# A minibinder for 3-deoxy-D-manno-octulosonate 8-phosphate phosphatase

Our target was bacterial 3-deoxy-D-manno-octulosonate 8-phosphate phosphatase.

Target sequence: MTGKNKKRLTYEEFKARLKKIRLFAMDVDGVLTDDHIFFGPDGLEMKKFHISDGLFIVLAMRAGLEVAVVSGRKSEATTTRMKDLGVKYVLQQMLDKRKQIAPLLEELGIKHSEVAFIGNEILDIGLAREVGLSIAVADSASELLDEVDYVTRAKGGEGAVREVIQAYFDGNGIDPAAHLI

Starting binder: SLNNPADLEKAEEQMTKFFAQIFREKIEKGKIASPLDLPKDELTKKFEKFLKENVKDKKDQKLYLELFKQFLAAQ

Here is the predicted structure of the unmutated complex.
Amino acid sequence: MTGKNKKRLTYEEFKARLKKIRLFAMDVDGVLTDDHIFFGPDGLEMKKFHISDGLFIVLAMRAGLEVAVVSGRKSEATTTRMKDLGVKYVLQQMLDKRKQIAPLLEELGIKHSEVAFIGNEILDIGLAREVGLSIAVADSASELLDEVDYVTRAKGGEGAVREVIQAYFDGNGIDPAAHLI
Amino acid sequence: SLNNPADLEKAEEQMTKFFAQIFREKIEKGKIASPLDLPKDELTKKFEKFLKENVKDKKDQKLYLELFKQFLAAQ
């Protein structure tokens, strides 16, 4: 059920598929950020995160959606941001994202069919082919765009994650404002 | 053997179960669940103990531990 010869989902179909999702897994670089890294001396890395993505991640978790980040890189900026948001599952430092997420699925008792994954690059294709709902940001590599079920209108770091979570709320009839408190 | 696909698949199953146990333990302590935050030598010792508790064949234990060390080195 990977993306070969598969039409991309309409927004209505996308919302319907999101009703089956128990875990939203997301890449960091190029998804939560704009695919740039600021490098400084002594290995300093800084990342620019989108504030509204962060808000909606928190609202999704409060609404009962499991959330994880998956990254081939280890980054203190990512760890700090995810702690600030209260994200429990911060899977870093493995290149094969399929192997990264497998222990989490085992622990949570979640099937691949119940996972939505959002990525942007060729390293994401392996996991994208295994999940129940695969998503790419608007400015993704063409190779990933050819594989996924849905492509966001927003670019990475510009609200793509917020866009997906809004569709999750819409599909499930969830009012995000009910979770602000 | 290191090149036997069936042995590789079984080693990966044990690694998956091991890391799932690590995730549970970290979450129960109020910590972020990240598989490689521990020093590699500590992870290796923990995996060796896990194998002794969950894998009966000692030859398999040694093989899976070697594959785990190679996995860690490649990260």

Every structure and binding outcome here was predicted by computation, and none was measured in an assay.

## The binder's helices

Let's begin with glutamate in place of Lys17, a residue in the binder's first helix that only grazed target Glu106. This variant was predicted to bind more weakly than the starting design, which remained our incumbent, the best so far. No reliable complex emerged, though two neighboring negative charges may have repelled each other.

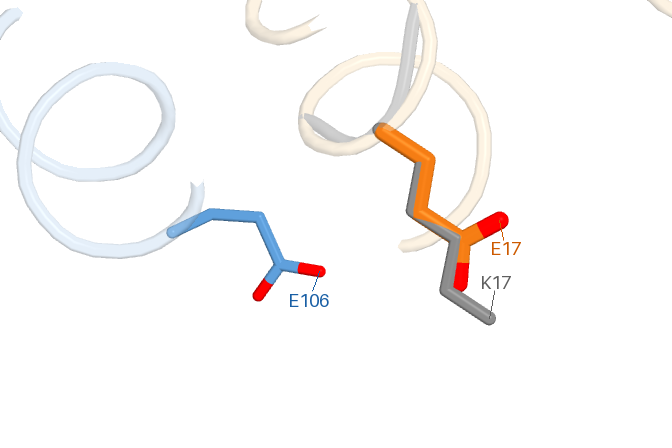
Glutamate in place of Lys17, overlaid on the earlier pose near target Glu106, with the old side chain gray, the new one orange and target residues blue. These views use one predicted model apiece and draw its polar contacts as dashes; only those that persist from model to model count as bonds in the text.

The next design had tyrosine in place of Leu67, which sat in the third helix without any lasting target contact. Next to the incumbent, it bound better in the prediction, and the mutation was kept. Tyr67 merely brushed target Lys99, but binder Gln75 gained a hydrogen bond to the backbone of target Leu95, so the benefit may have been indirect.

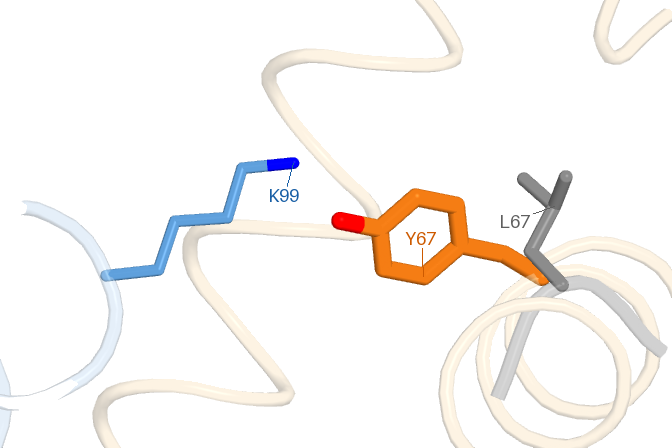
Tyrosine in place of Leu67, with target Lys99.

## The binder's loop and first helix

Now consider asparagine in place of Ile32, a loop residue that rested against target Lys83 and Val90. Bearing this mutation, the binder was expected to bind less strongly. Its placement was uncertain, but a polar amide was probably a poor substitute for isoleucine's hydrophobic surface.

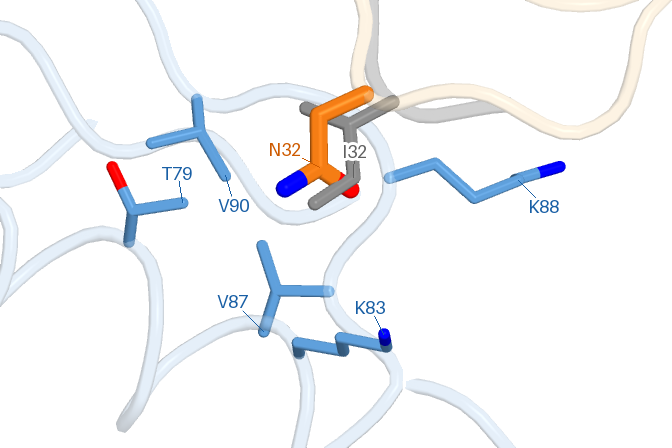
Asparagine in place of Ile32, with target Lys83, Val90 and their neighbors.

Next door came glutamate in place of Ala33, which lay against target Tyr89 and formed backbone-to-backbone hydrogen bonds with target Lys88 and Val90. This seemed to hurt predicted binding. There was no dependable structure, though a long, charged side chain might have disturbed that close backbone pairing.

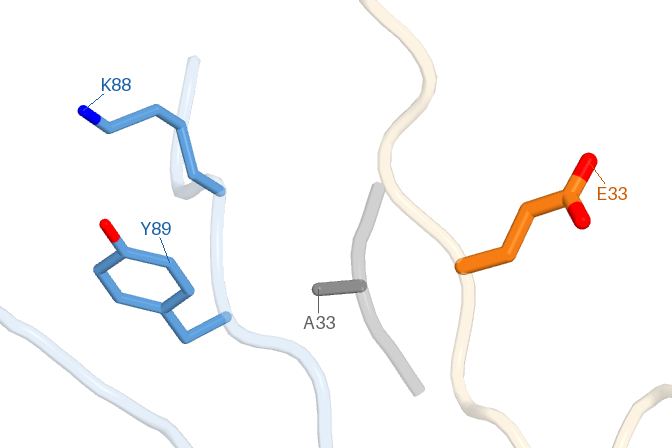
Glutamate in place of Ala33, with target Lys88 and Tyr89.

In the first helix, we had arginine in place of Phe19, whose ring covered target Met94 and Pro103. The mutation made the binder's computed binding far worse. The model offered no trustworthy arrangement, but putting a charge on this nonpolar patch was presumably costly.

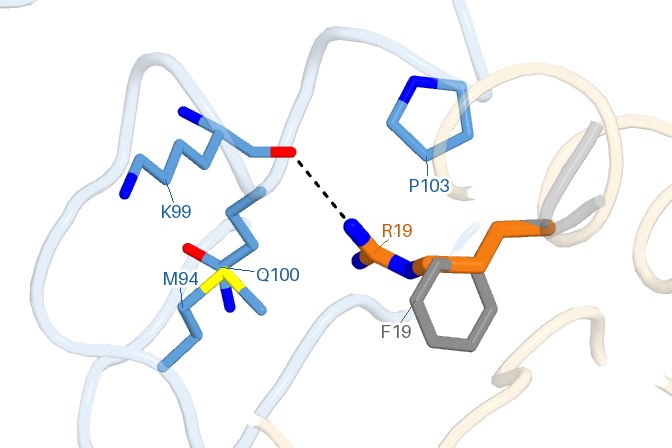
Arginine in place of Phe19, with target Met94, Lys99, Gln100 and Pro103.

Back in the loop, arginine in place of Ile32 changed the side chain facing target Lys83 and Val90. Against the incumbent, this variant lost heavily on predicted affinity. Its contacts were unresolved, but it may have given up hydrophobic packing while bringing a positive charge near the target's lysines.

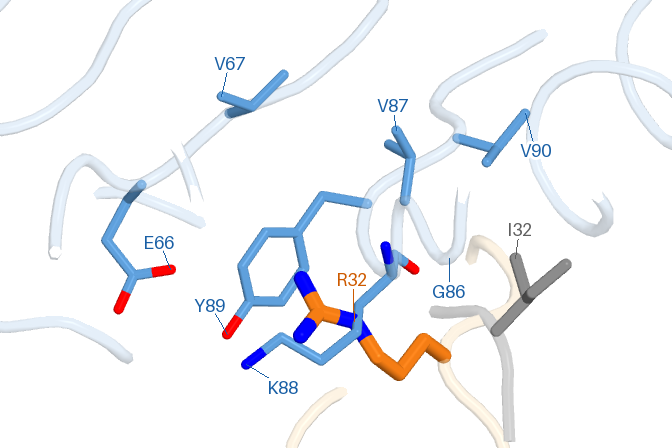
Arginine in place of Ile32, overlaid on the earlier pose near target Val87, Lys88, Tyr89 and Val90.

What about tyrosine in place of Ile32, at that same contact with target Lys83 and Val90? This variant was expected to show weaker binding than the incumbent. It could not be placed reliably either. Taken together, the three replacements suggested that the site preferred a compact, aliphatic side chain.

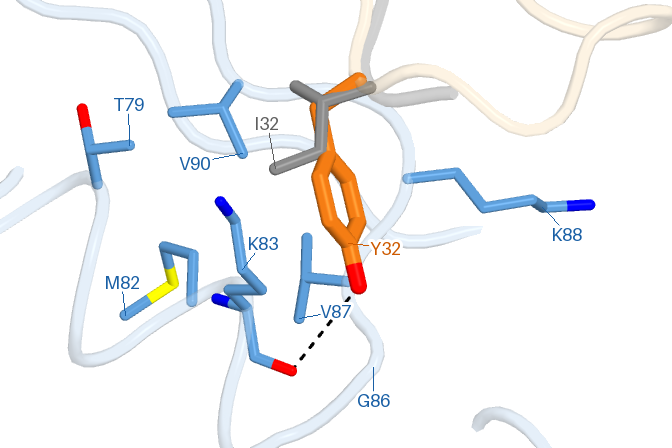
Tyrosine in place of Ile32, with target Thr79, Lys83, Val90 and nearby residues.

## Along the target's helix

Then came arginine in place of Glu12. This first-helix glutamate had formed a salt bridge with target Lys99 at the start, though in the incumbent they hardly met. Compared with the incumbent, the variant bound far worse in the model. No clear binding mode appeared, but repulsion from that lysine was a plausible cause.

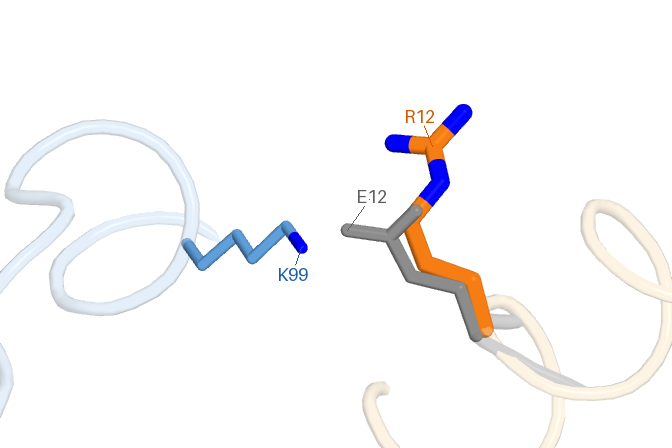
Arginine in place of Glu12, overlaid on the earlier pose near target Lys99.

Further along was leucine in place of Phe23, whose ring nestled against target Leu91, Pro103 and Leu104. With this mutation, the binder was predicted to bind far more strongly, and it became the incumbent. Leu23 still touched target Pro103 and Leu104, while both it and binder Pro35 lost contact with target Leu91. Those losses did not explain the gain, though perhaps the smaller side chain fitted with less strain.

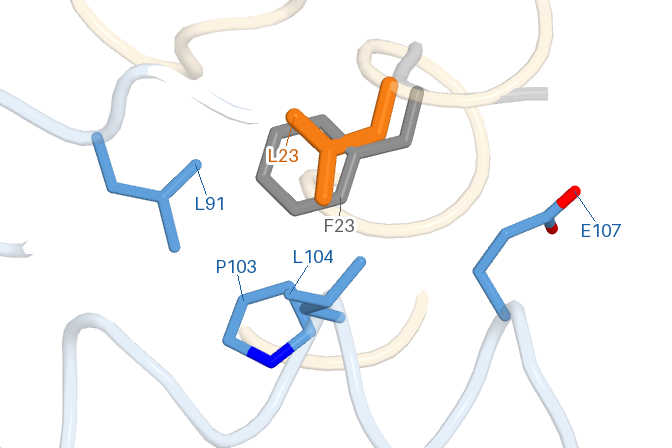
Leucine in place of Phe23, with target Leu91, Pro103, Leu104 and Glu107.

## The target's strand and Met94

With Tyr67 and Leu23 both present, glutamate in place of Ala33 came up again. The alanine still touched target Tyr89 and paired with the backbone of target Lys88 and Val90. The mutation appeared to hurt computed binding badly. Glu33 only skimmed target Val90, and the backbone pairing was gone. Binder Ser34 gained packing against target Gln92, but binder Phe19, Leu23 and Ile27 each lost a contact, suggesting that the disturbance spread to the first helix.

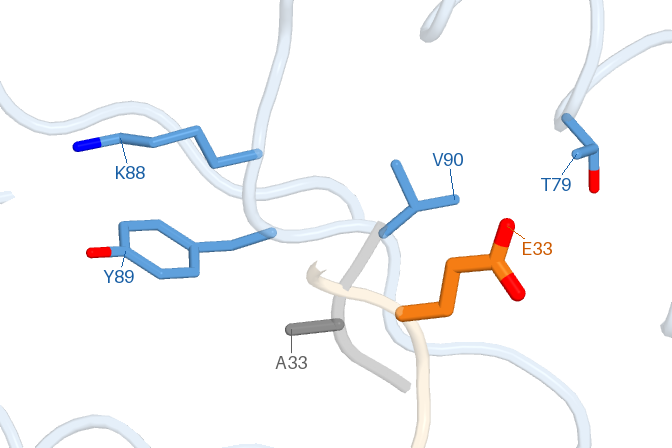
Glutamate in place of Ala33, with target Thr79, Lys88, Tyr89 and Val90.

Over in the third helix, take asparagine in place of Phe71, which leaned on target Met94. This made the binder bind worse, according to the prediction. Asn71 scarcely reached target Lys99, and although binder Gln75 picked up target Met94, binder Phe19 and Pro35 both lost it. The ring had probably helped organize a hydrophobic cluster around the methionine.

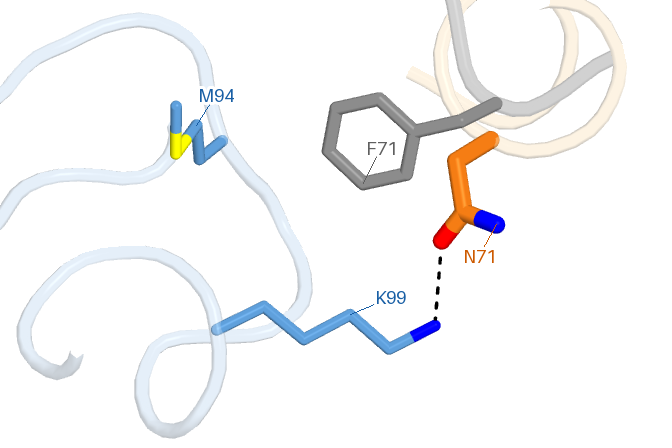
Asparagine in place of Phe71, with target Met94 and Lys99.

Another design carried tyrosine in place of Ser34, a loop residue hydrogen-bonded to the backbone of target Val90 and Gln92. Against the incumbent, it lost by a wide margin on modelled affinity. Tyr34 traded those bonds for contact with target Lys74. Binder Ala33 lost its bond to target Val90 and binder Pro35 left target Met94, while binder Phe71 gained target Lys99. Apparently the bulky ring could not hold a hydroxyl against the strand as serine had.

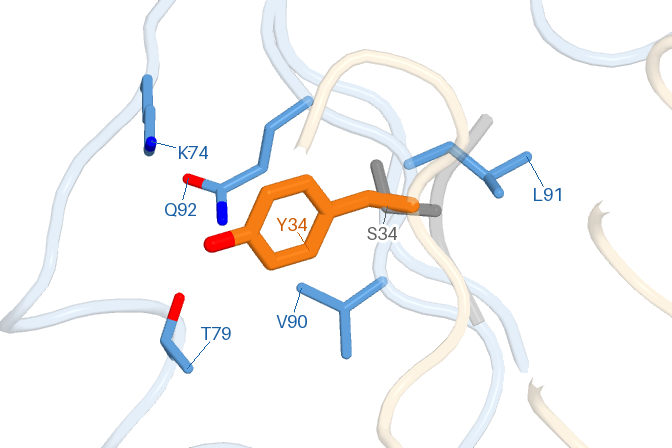
Tyrosine in place of Ser34, with target Lys74, Val90 and Gln92.

And isoleucine in place of Phe71, the ring lying on target Met94? This variant was predicted to show weaker binding than the incumbent. Ile71 settled against target Lys99, and once again target Met94 gained binder Gln75 but lost binder Phe19 and Pro35. Since polar and aliphatic replacements behaved alike, the ring's size and shape probably mattered beyond simple hydrophobicity.

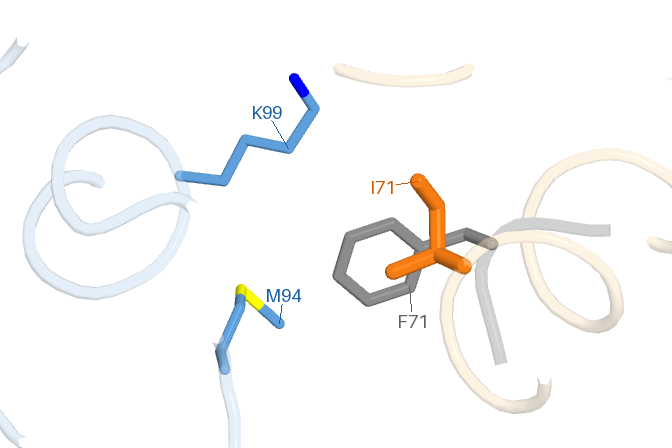
Isoleucine in place of Phe71, with target Met94 and Lys99.

## From the first helix into the loop

Let's turn to threonine in place of Ala20, which sat against target Pro103, Glu106 and Glu107. Beside the incumbent, this variant was computed to bind far worse. Thr20 kept those contacts and added a hydrogen bond to the backbone of target Pro103. Elsewhere, binder Phe71 and Gln75 gained contacts, but binder Leu23, Ile27 and Ala33 lost their links to target Pro103, Lys88 and Val90, respectively. The branched side chain may have wedged the helix out of position.

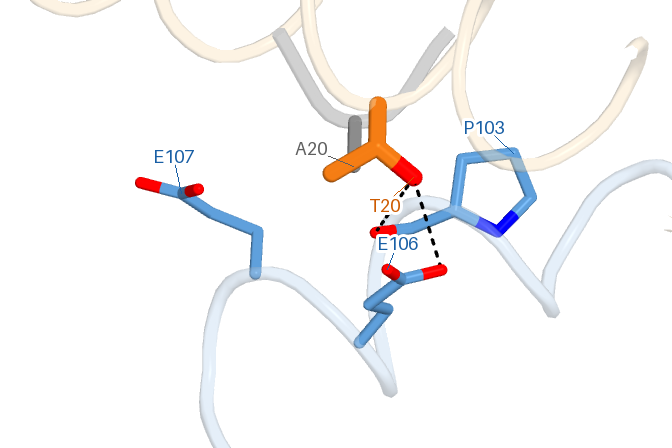
Threonine in place of Ala20, with target Pro103, Glu106 and Glu107.

Two helical turns along came valine in place of Ile27, which touched target Lys88 and Tyr89. Carrying this mutation, the binder was expected to bind more strongly, and it took over as incumbent. Val27 kept both partners, so the contacts gave no explanation. A shorter side chain may simply have fitted more comfortably.

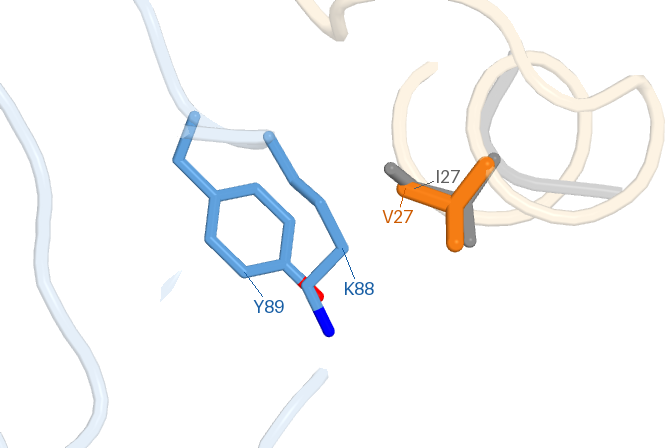
Valine in place of Ile27, with target Lys88 and Tyr89.

In the loop, we had tyrosine in place of Pro35, which rested on target Met94. This seemed roughly neutral for predicted binding, and the incumbent stayed. Tyr35 reached target Leu91, Met94 and Pro103 and hydrogen-bonded to the backbone of target Gln100. However, binder Phe19 lost target Met94, so gains and losses may have cancelled.

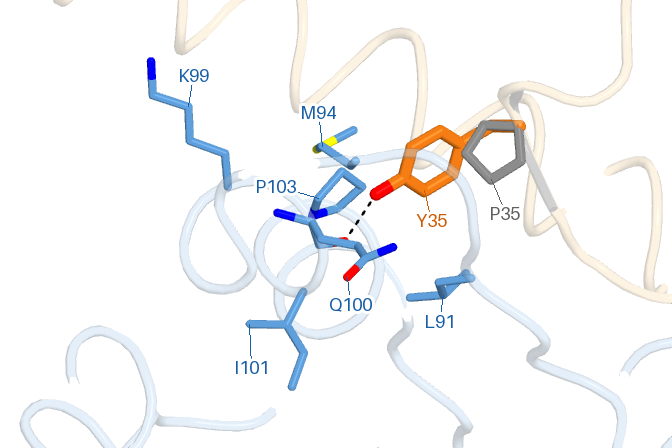
Tyrosine in place of Pro35, with target Leu91, Met94, Gln100 and Pro103.

## The whole interface

The best design overall combined leucine in place of Phe23, valine in place of Ile27 and tyrosine in place of Leu67. It was predicted to bind far better than the start, and its interface was modelled with confidence.

Final binder: SLNNPADLEKAEEQMTKFFAQILREKVEKGKIASPLDLPKDELTKKFEKFLKENVKDKKDQKLYLEYFKQFLAAQ

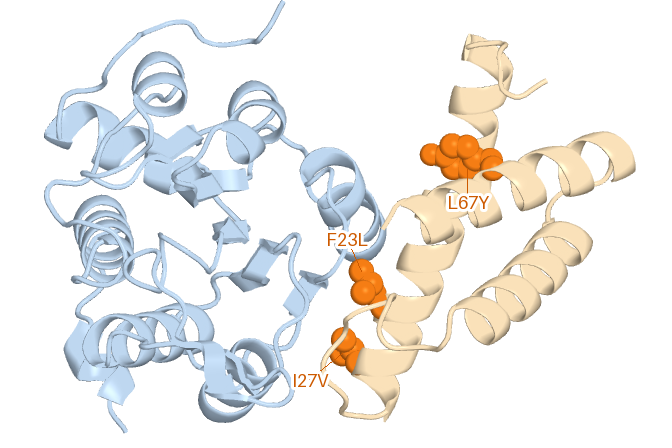
The final complex, with the target pale blue, the binder pale orange and the side chains that differ from the start as orange spheres.

So what did this target want from a binder? The predictions favored well-fitted hydrophobic cover over target Met94, Pro103 and Leu104: on the binder, phenylalanines at 19 and 71, a small alanine at 20 and leucine at 23. Along the target's strand, they favored compact aliphatic residues at binder positions 27 and 32, with Ala33 and Ser34 hydrogen-bonding to the target's backbone. Near target Lys99, they preferred glutamate to arginine at binder position 12 and tyrosine to leucine at 67. Binder position 35 accepted either proline or tyrosine.

The predictions disfavored charge reversals at binder positions 12 and 17, polar or charged residues at the hydrophobic contacts, and extra bulk at 20, 33 and 34, even where it brought a new contact.